The target was spermidine N1-acetyltransferase from Bacteroidaceae, possibly a single domain of it: MSITIHTEPLAYTEFRDFIISSANWFVPSLLQMPNLDEWILKMYHNGSMYYTISGSNIISLIVGYYNREERFLYIPYVCVNPDHQGHGISKKTINYIIEHLSTDIQEILLEVRKDNNNALHAYHKMGFYEAEDRDEKYLMKKEVHKS

The starting design was a helical minibinder of 85 residues: MEEKTDAEKLLDVFFASYLFAKENGLSDEILDIFMEAMSEAKVKKSVDMEDLKKKLKAQGNDEIIAFLAEKLKEYGLDEYLRKIQ

The site centred on a target helix bearing Asp37, Glu38, Leu41, Lys42, Tyr44 and His45, together with the stretch from Pro9 to Arg16. The binder faced it with helices 1 and 2. All structures and outcomes were computed predictions, and nothing was measured in the laboratory. Each trial made replacements in the best binder so far, called the reference.

Trial 1 made Asp28→Asn + Ile65→Lys, in helices 2 and 4, where neither residue steadily touched the target. Predicted affinity was essentially unchanged, and the reference stayed. The new side chains also lacked steady contacts, which probably explained the indifference.

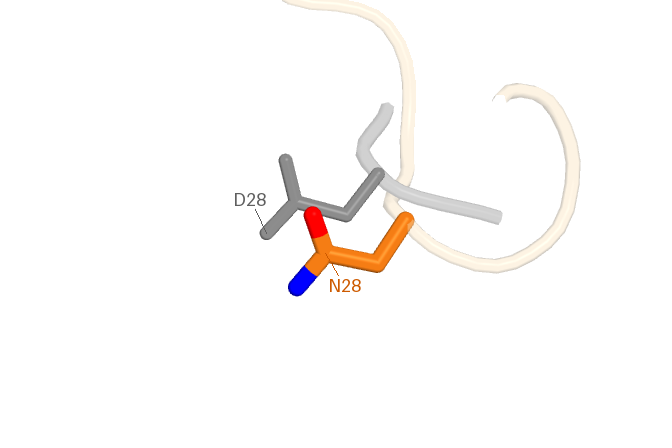
Asp28→Asn, with the old side chain gray and the new one orange; target residues, blue in close-ups, were too distant to be drawn. Throughout, dashed lines are the polar contacts of just the one model drawn; a bond that most other predictions lack is treated as absent in the text.

Trial 2 combined Glu2→Asp + Leu11→Phe. Glu2, in a loop, grazed target Arg68, and Leu11 in helix 1 lay against target His45. The variant underperformed in silico. Phe11 reached target Tyr44 as well as His45, but binder Met38 lost His45, suggesting that the ring crowded its neighbour, although it was not tested alone.

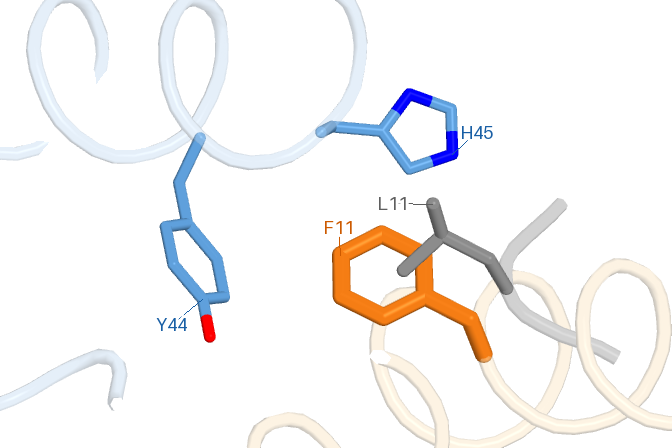
Leu11→Phe beside target Tyr44 and His45.

In trial 3, Met38→Val shortened a helix 2 residue that rested on target Leu41 and His45. Predicted affinity fell. Valine touched target Tyr44 instead, and its short, branched side chain probably could not span the surface that flexible methionine had covered.

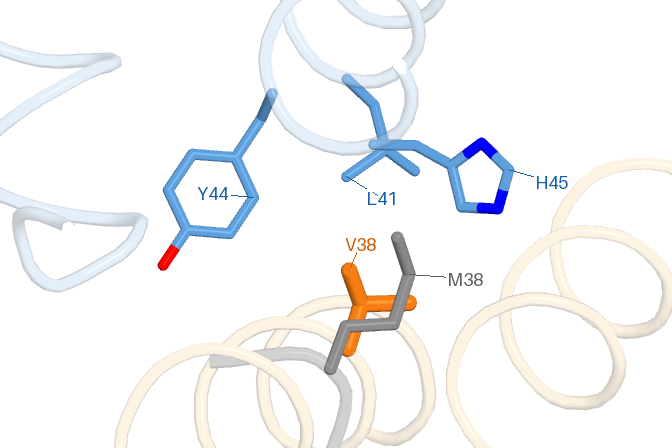
Met38→Val with target Leu41, Tyr44 and His45.

Trial 4, Asp12→Gln, altered a helix 1 residue hydrogen-bonded to target His45. Predicted affinity fell sharply, and the binder could no longer be placed reliably. A short, charged carboxylate may have suited the histidine in a way that the longer, neutral amide did not.

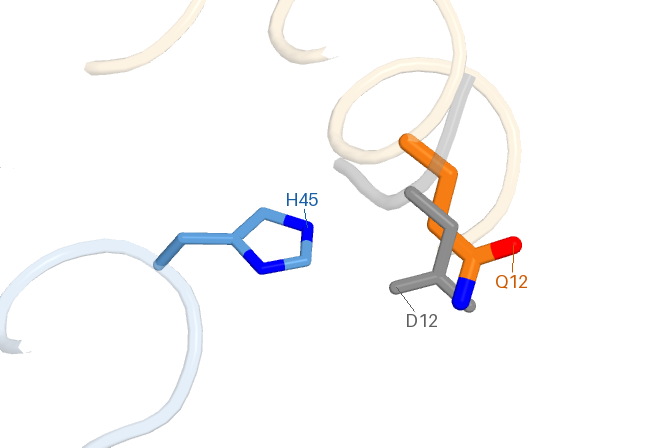
Asp12→Gln with target His45.

Trial 5 tested Phe15→His in helix 1, where the phenyl ring covered target Leu41 and His45. This design underperformed in silico. Histidine kept both partners, so the contacts did not explain the loss, though a more polar ring may have been a poorer match for leucine.

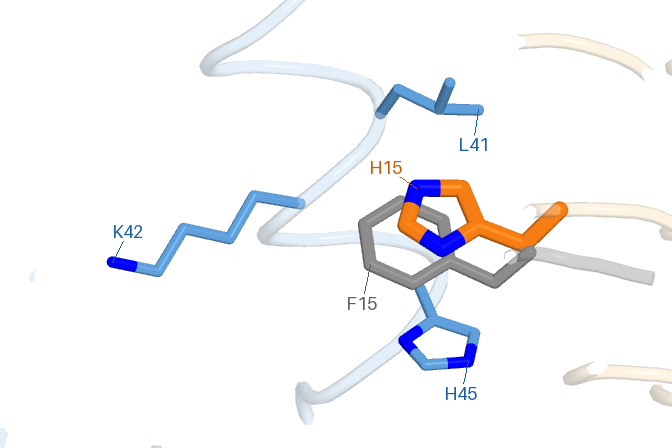
Phe15→His with target Leu41, Lys42 and His45.

Trial 6 paired Leu11→Asn + Lys42→Phe. Leu11 touched target His45, while binder Lys42, in helix 2, lay along target Pro9, Tyr44 and Met49 and hydrogen-bonded to the Tyr44 backbone. A large fall in predicted affinity followed, with no dependable binding mode. Phenylalanine's side chain could not donate that hydrogen bond, but the polar Asn11 may have contributed too.

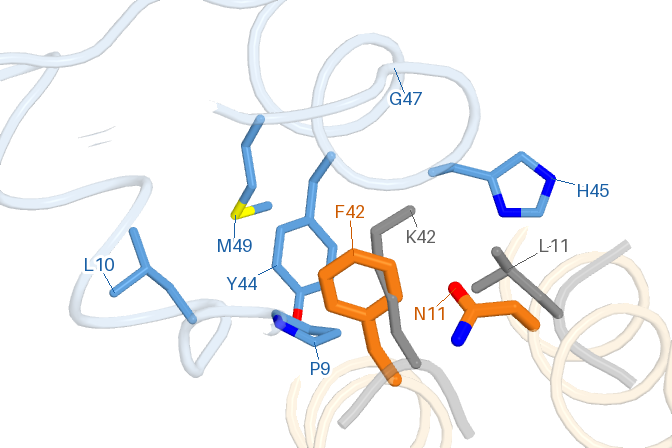
Leu11→Asn + Lys42→Phe near target Pro9, Tyr44, His45 and Met49.

Trial 7 made Ser39→Ala + Lys45→Glu. Ser39, in helix 2, hydrogen-bonded to the backbone of target Tyr12, and the loop residue Lys45 brushed target Pro9. The pair underperformed badly in silico, leaving the binder's position uncertain. Loss of the hydroxyl was a plausible cause, inseparable here from the charge reversal.

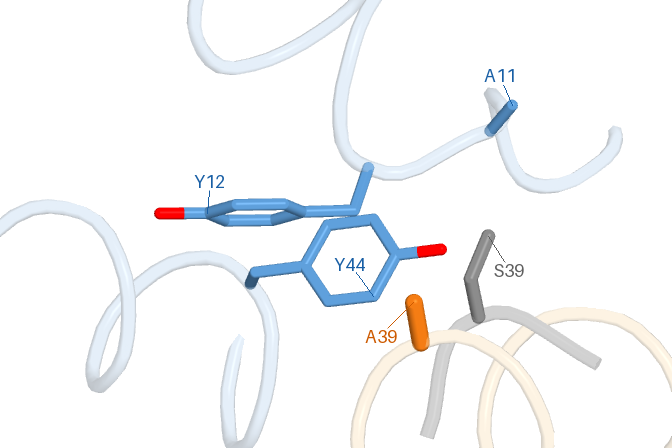
Ser39→Ala with target Ala11, Tyr12 and Tyr44.

Trial 8, Phe15→Glu + Lys42→Arg, changed the ring on target Leu41 and His45 and the lysine bonded to target Tyr44. Predicted affinity fell steeply, and no reliable complex emerged. A charge against leucine was probably costly, although the bulkier arginine could have shared the blame.

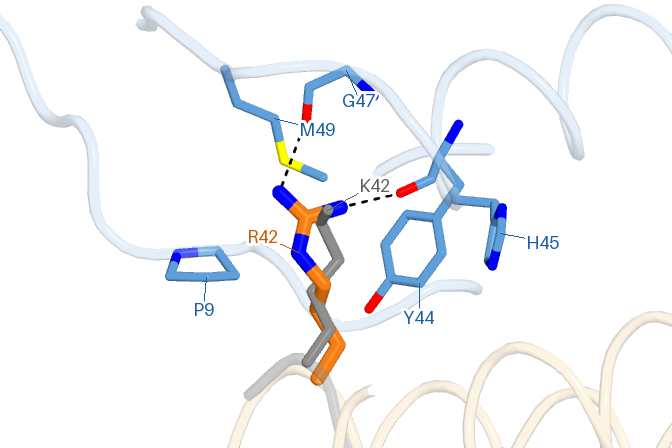
Lys42→Arg near target Pro9, Tyr44, His45 and Gly47.

In trial 9, Ala41→Val enlarged a helix 2 residue with no steady target contact. The variant far outperformed the starting design in silico and became the reference. Val41 made no steady contact either, yet binder Phe15, Leu19 and Met35 gained packing against target Lys42, Glu38 and Leu41, respectively, while binder Lys42 left target Met49. The extra bulk may have acted indirectly, adjusting how the binder's helices sat together.

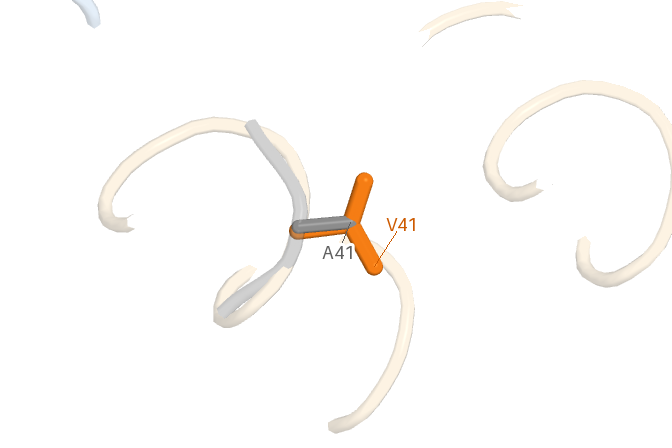
Ala41→Val, with no target residue near enough to be drawn.

Trial 10 introduced Met35→Glu + Asp78→Gly. Met35, in helix 2, touched target Tyr12 and Leu41, whereas Asp78, in helix 5, had no steady target partner. Predicted affinity rose, and both replacements were carried forward. Glu35 kept the same partners, presumably through its methylene groups, so the contacts left the gain unexplained.

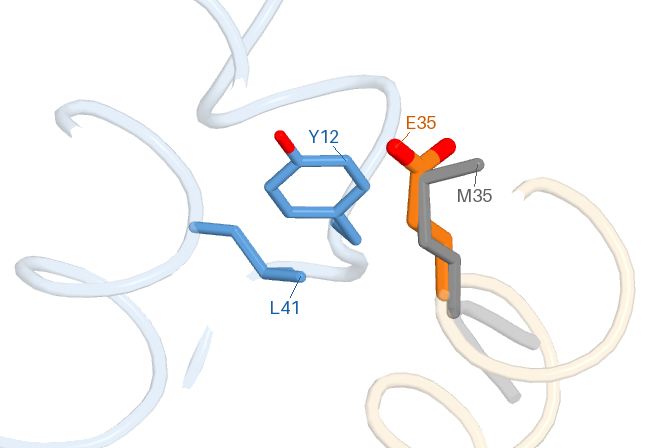
Met35→Glu with target Tyr12 and Leu41.

Trial 11 made Leu11→Ala + Tyr18→Trp in helix 1. By then Leu11 only grazed target His45, and Tyr18 rested on target Leu41. The pair outperformed the reference in silico and was retained. Trp18 spread across target Asp37, Glu38 and Leu41, and binder Glu35 gained a salt bridge to target Arg16. Binder Val43 moved from target Ala11 to Pro9, while polar links to target Glu38 and Gly47 were lost. The broader indole was a likely contributor, though neither replacement was isolated.

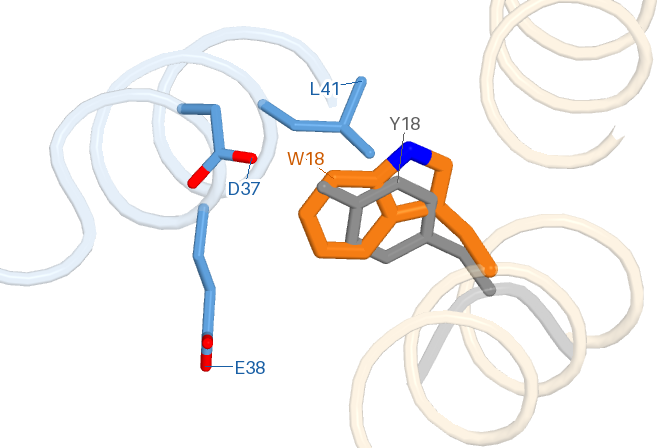
Tyr18→Trp with target Asp37, Glu38 and Leu41.

Trial 12, Ser39→Asn + Lys42→Arg, replaced the residues bonded to the backbone at target Tyr12 and Tyr44. Predicted affinity fell greatly. Both bonds survived and others formed to target Tyr44 and Gly47, but binder Glu35 lost target Arg16 and binder Val43 lost target Pro9. The larger side chains may have disturbed the seating of helix 2.

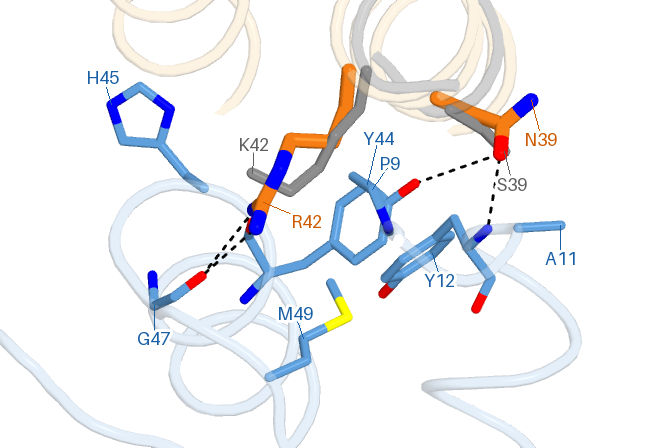
Ser39→Asn + Lys42→Arg near target Pro9, Tyr12, Tyr44 and Gly47.

Trial 13 tested Leu19→Gln, at a helix 1 position leaning on target Glu38. Predicted affinity held about level, and leucine was kept. Glutamine hydrogen-bonded to the same glutamate, apparently an even exchange for the packing.

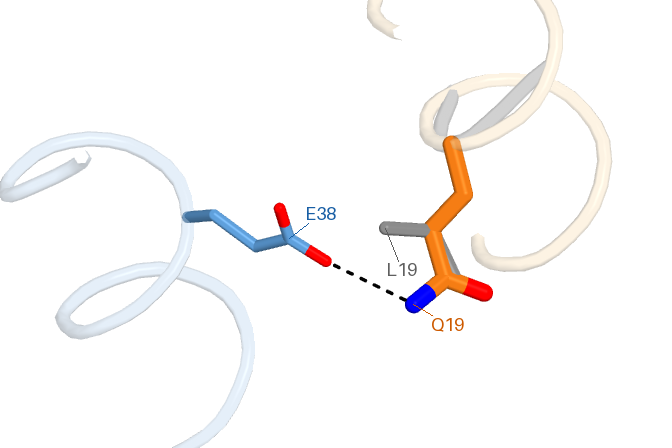
Leu19→Gln with target Glu38.

Trial 14 combined Lys22→Arg + Met38→Phe. Lys22, in helix 1, formed a salt bridge with target Asp37, and Met38 covered target Leu41 and His45. The design underperformed by a wide margin in silico. Arg22 added target Asn35 and Glu38, and Phe38 added target Tyr44, but binder Glu35 and Lys42 lost their packing on target Leu41 and Pro9, respectively. Perhaps the rigid ring displaced its neighbours, though arginine's part was unresolved.

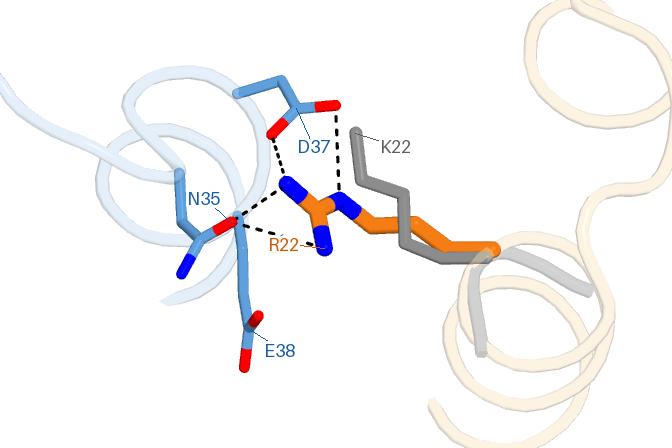
Lys22→Arg with target Asn35, Asp37 and Glu38.

Trial 15 made Ala11→Glu + Met38→Gln, where alanine skimmed target His45 and methionine lay on target Leu41 and His45. Predicted affinity fell heavily. The binder shifted, with Gln38 hydrogen-bonding to target Asn46 and Glu11 just reaching target Lys42. Together, the polar replacements probably suited this patch less well than nonpolar packing had.

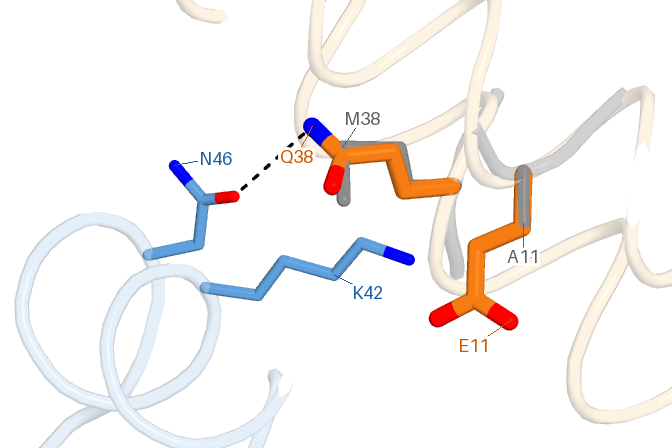
Ala11→Glu + Met38→Gln with target Lys42 and Asn46, the old binder superposed on the new pose.

Trial 16, Ser39→Leu, changed the serine that nestled against target Tyr12 and bonded to its backbone. The variant underperformed severely in silico and had no trustworthy placement. Leucine added bulk and removed the hydroxyl. With the alanine and asparagine variants, this suggested a need for both small size and hydrogen bonding.

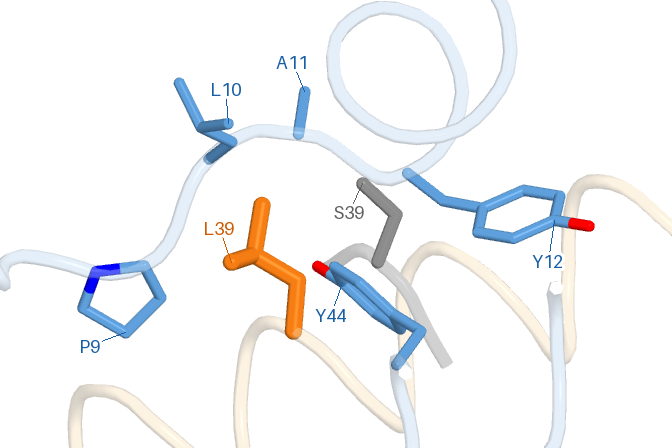
Ser39→Leu near target Pro9, Ala11, Tyr12 and Tyr44.

The best design came from trial 11, carried Leu11→Ala + Tyr18→Trp + Met35→Glu + Ala41→Val + Asp78→Gly, and far outperformed the start in silico: MEEKTDAEKLADVFFASWLFAKENGLSDEILDIFEEAMSEVKVKKSVDMEDLKKKLKAQGNDEIIAFLAEKLKEYGLGEYLRKIQ

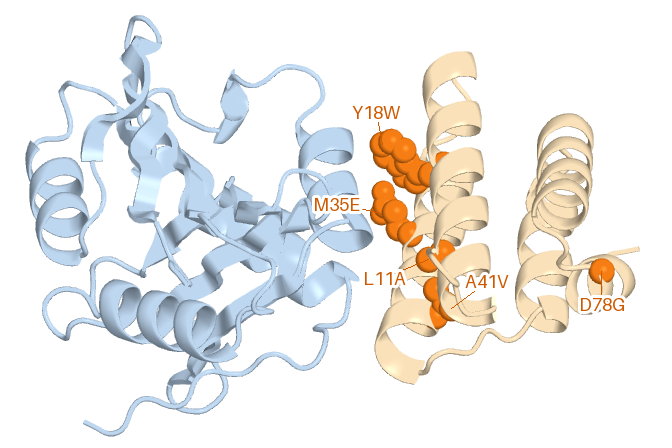
The final complex, with the target pale blue, the binder pale orange and side chains differing from the start as orange spheres.

The predictions favored a binder that covered target Leu41 and His45 with a nonpolar ring at position 15 and a flexible methionine at 38, while its Asp12 hydrogen-bonded to that histidine. They also favored a small hydroxyl at binder position 39 and lysine at 42, bonded to the target backbone at Tyr12 and Tyr44, although the lysine was never replaced alone. Around this core, the confidently modelled interface placed binder Trp18, Leu19 and Lys22 at the target's acidic Asp37 and Glu38, binder Glu35 at target Arg16, and binder Val43 on target Pro9. Within the binder, valine was strongly preferred to alanine at 41 without steadily touching the target, position 11 could be small, and 19 tolerated glutamine. The predictions argued against polar residues at 15, glutamine at 12, and changes of size or polarity at 38 and 39. Added contacts were a poor guide, since several variants that gained them lost others and fell in predicted affinity.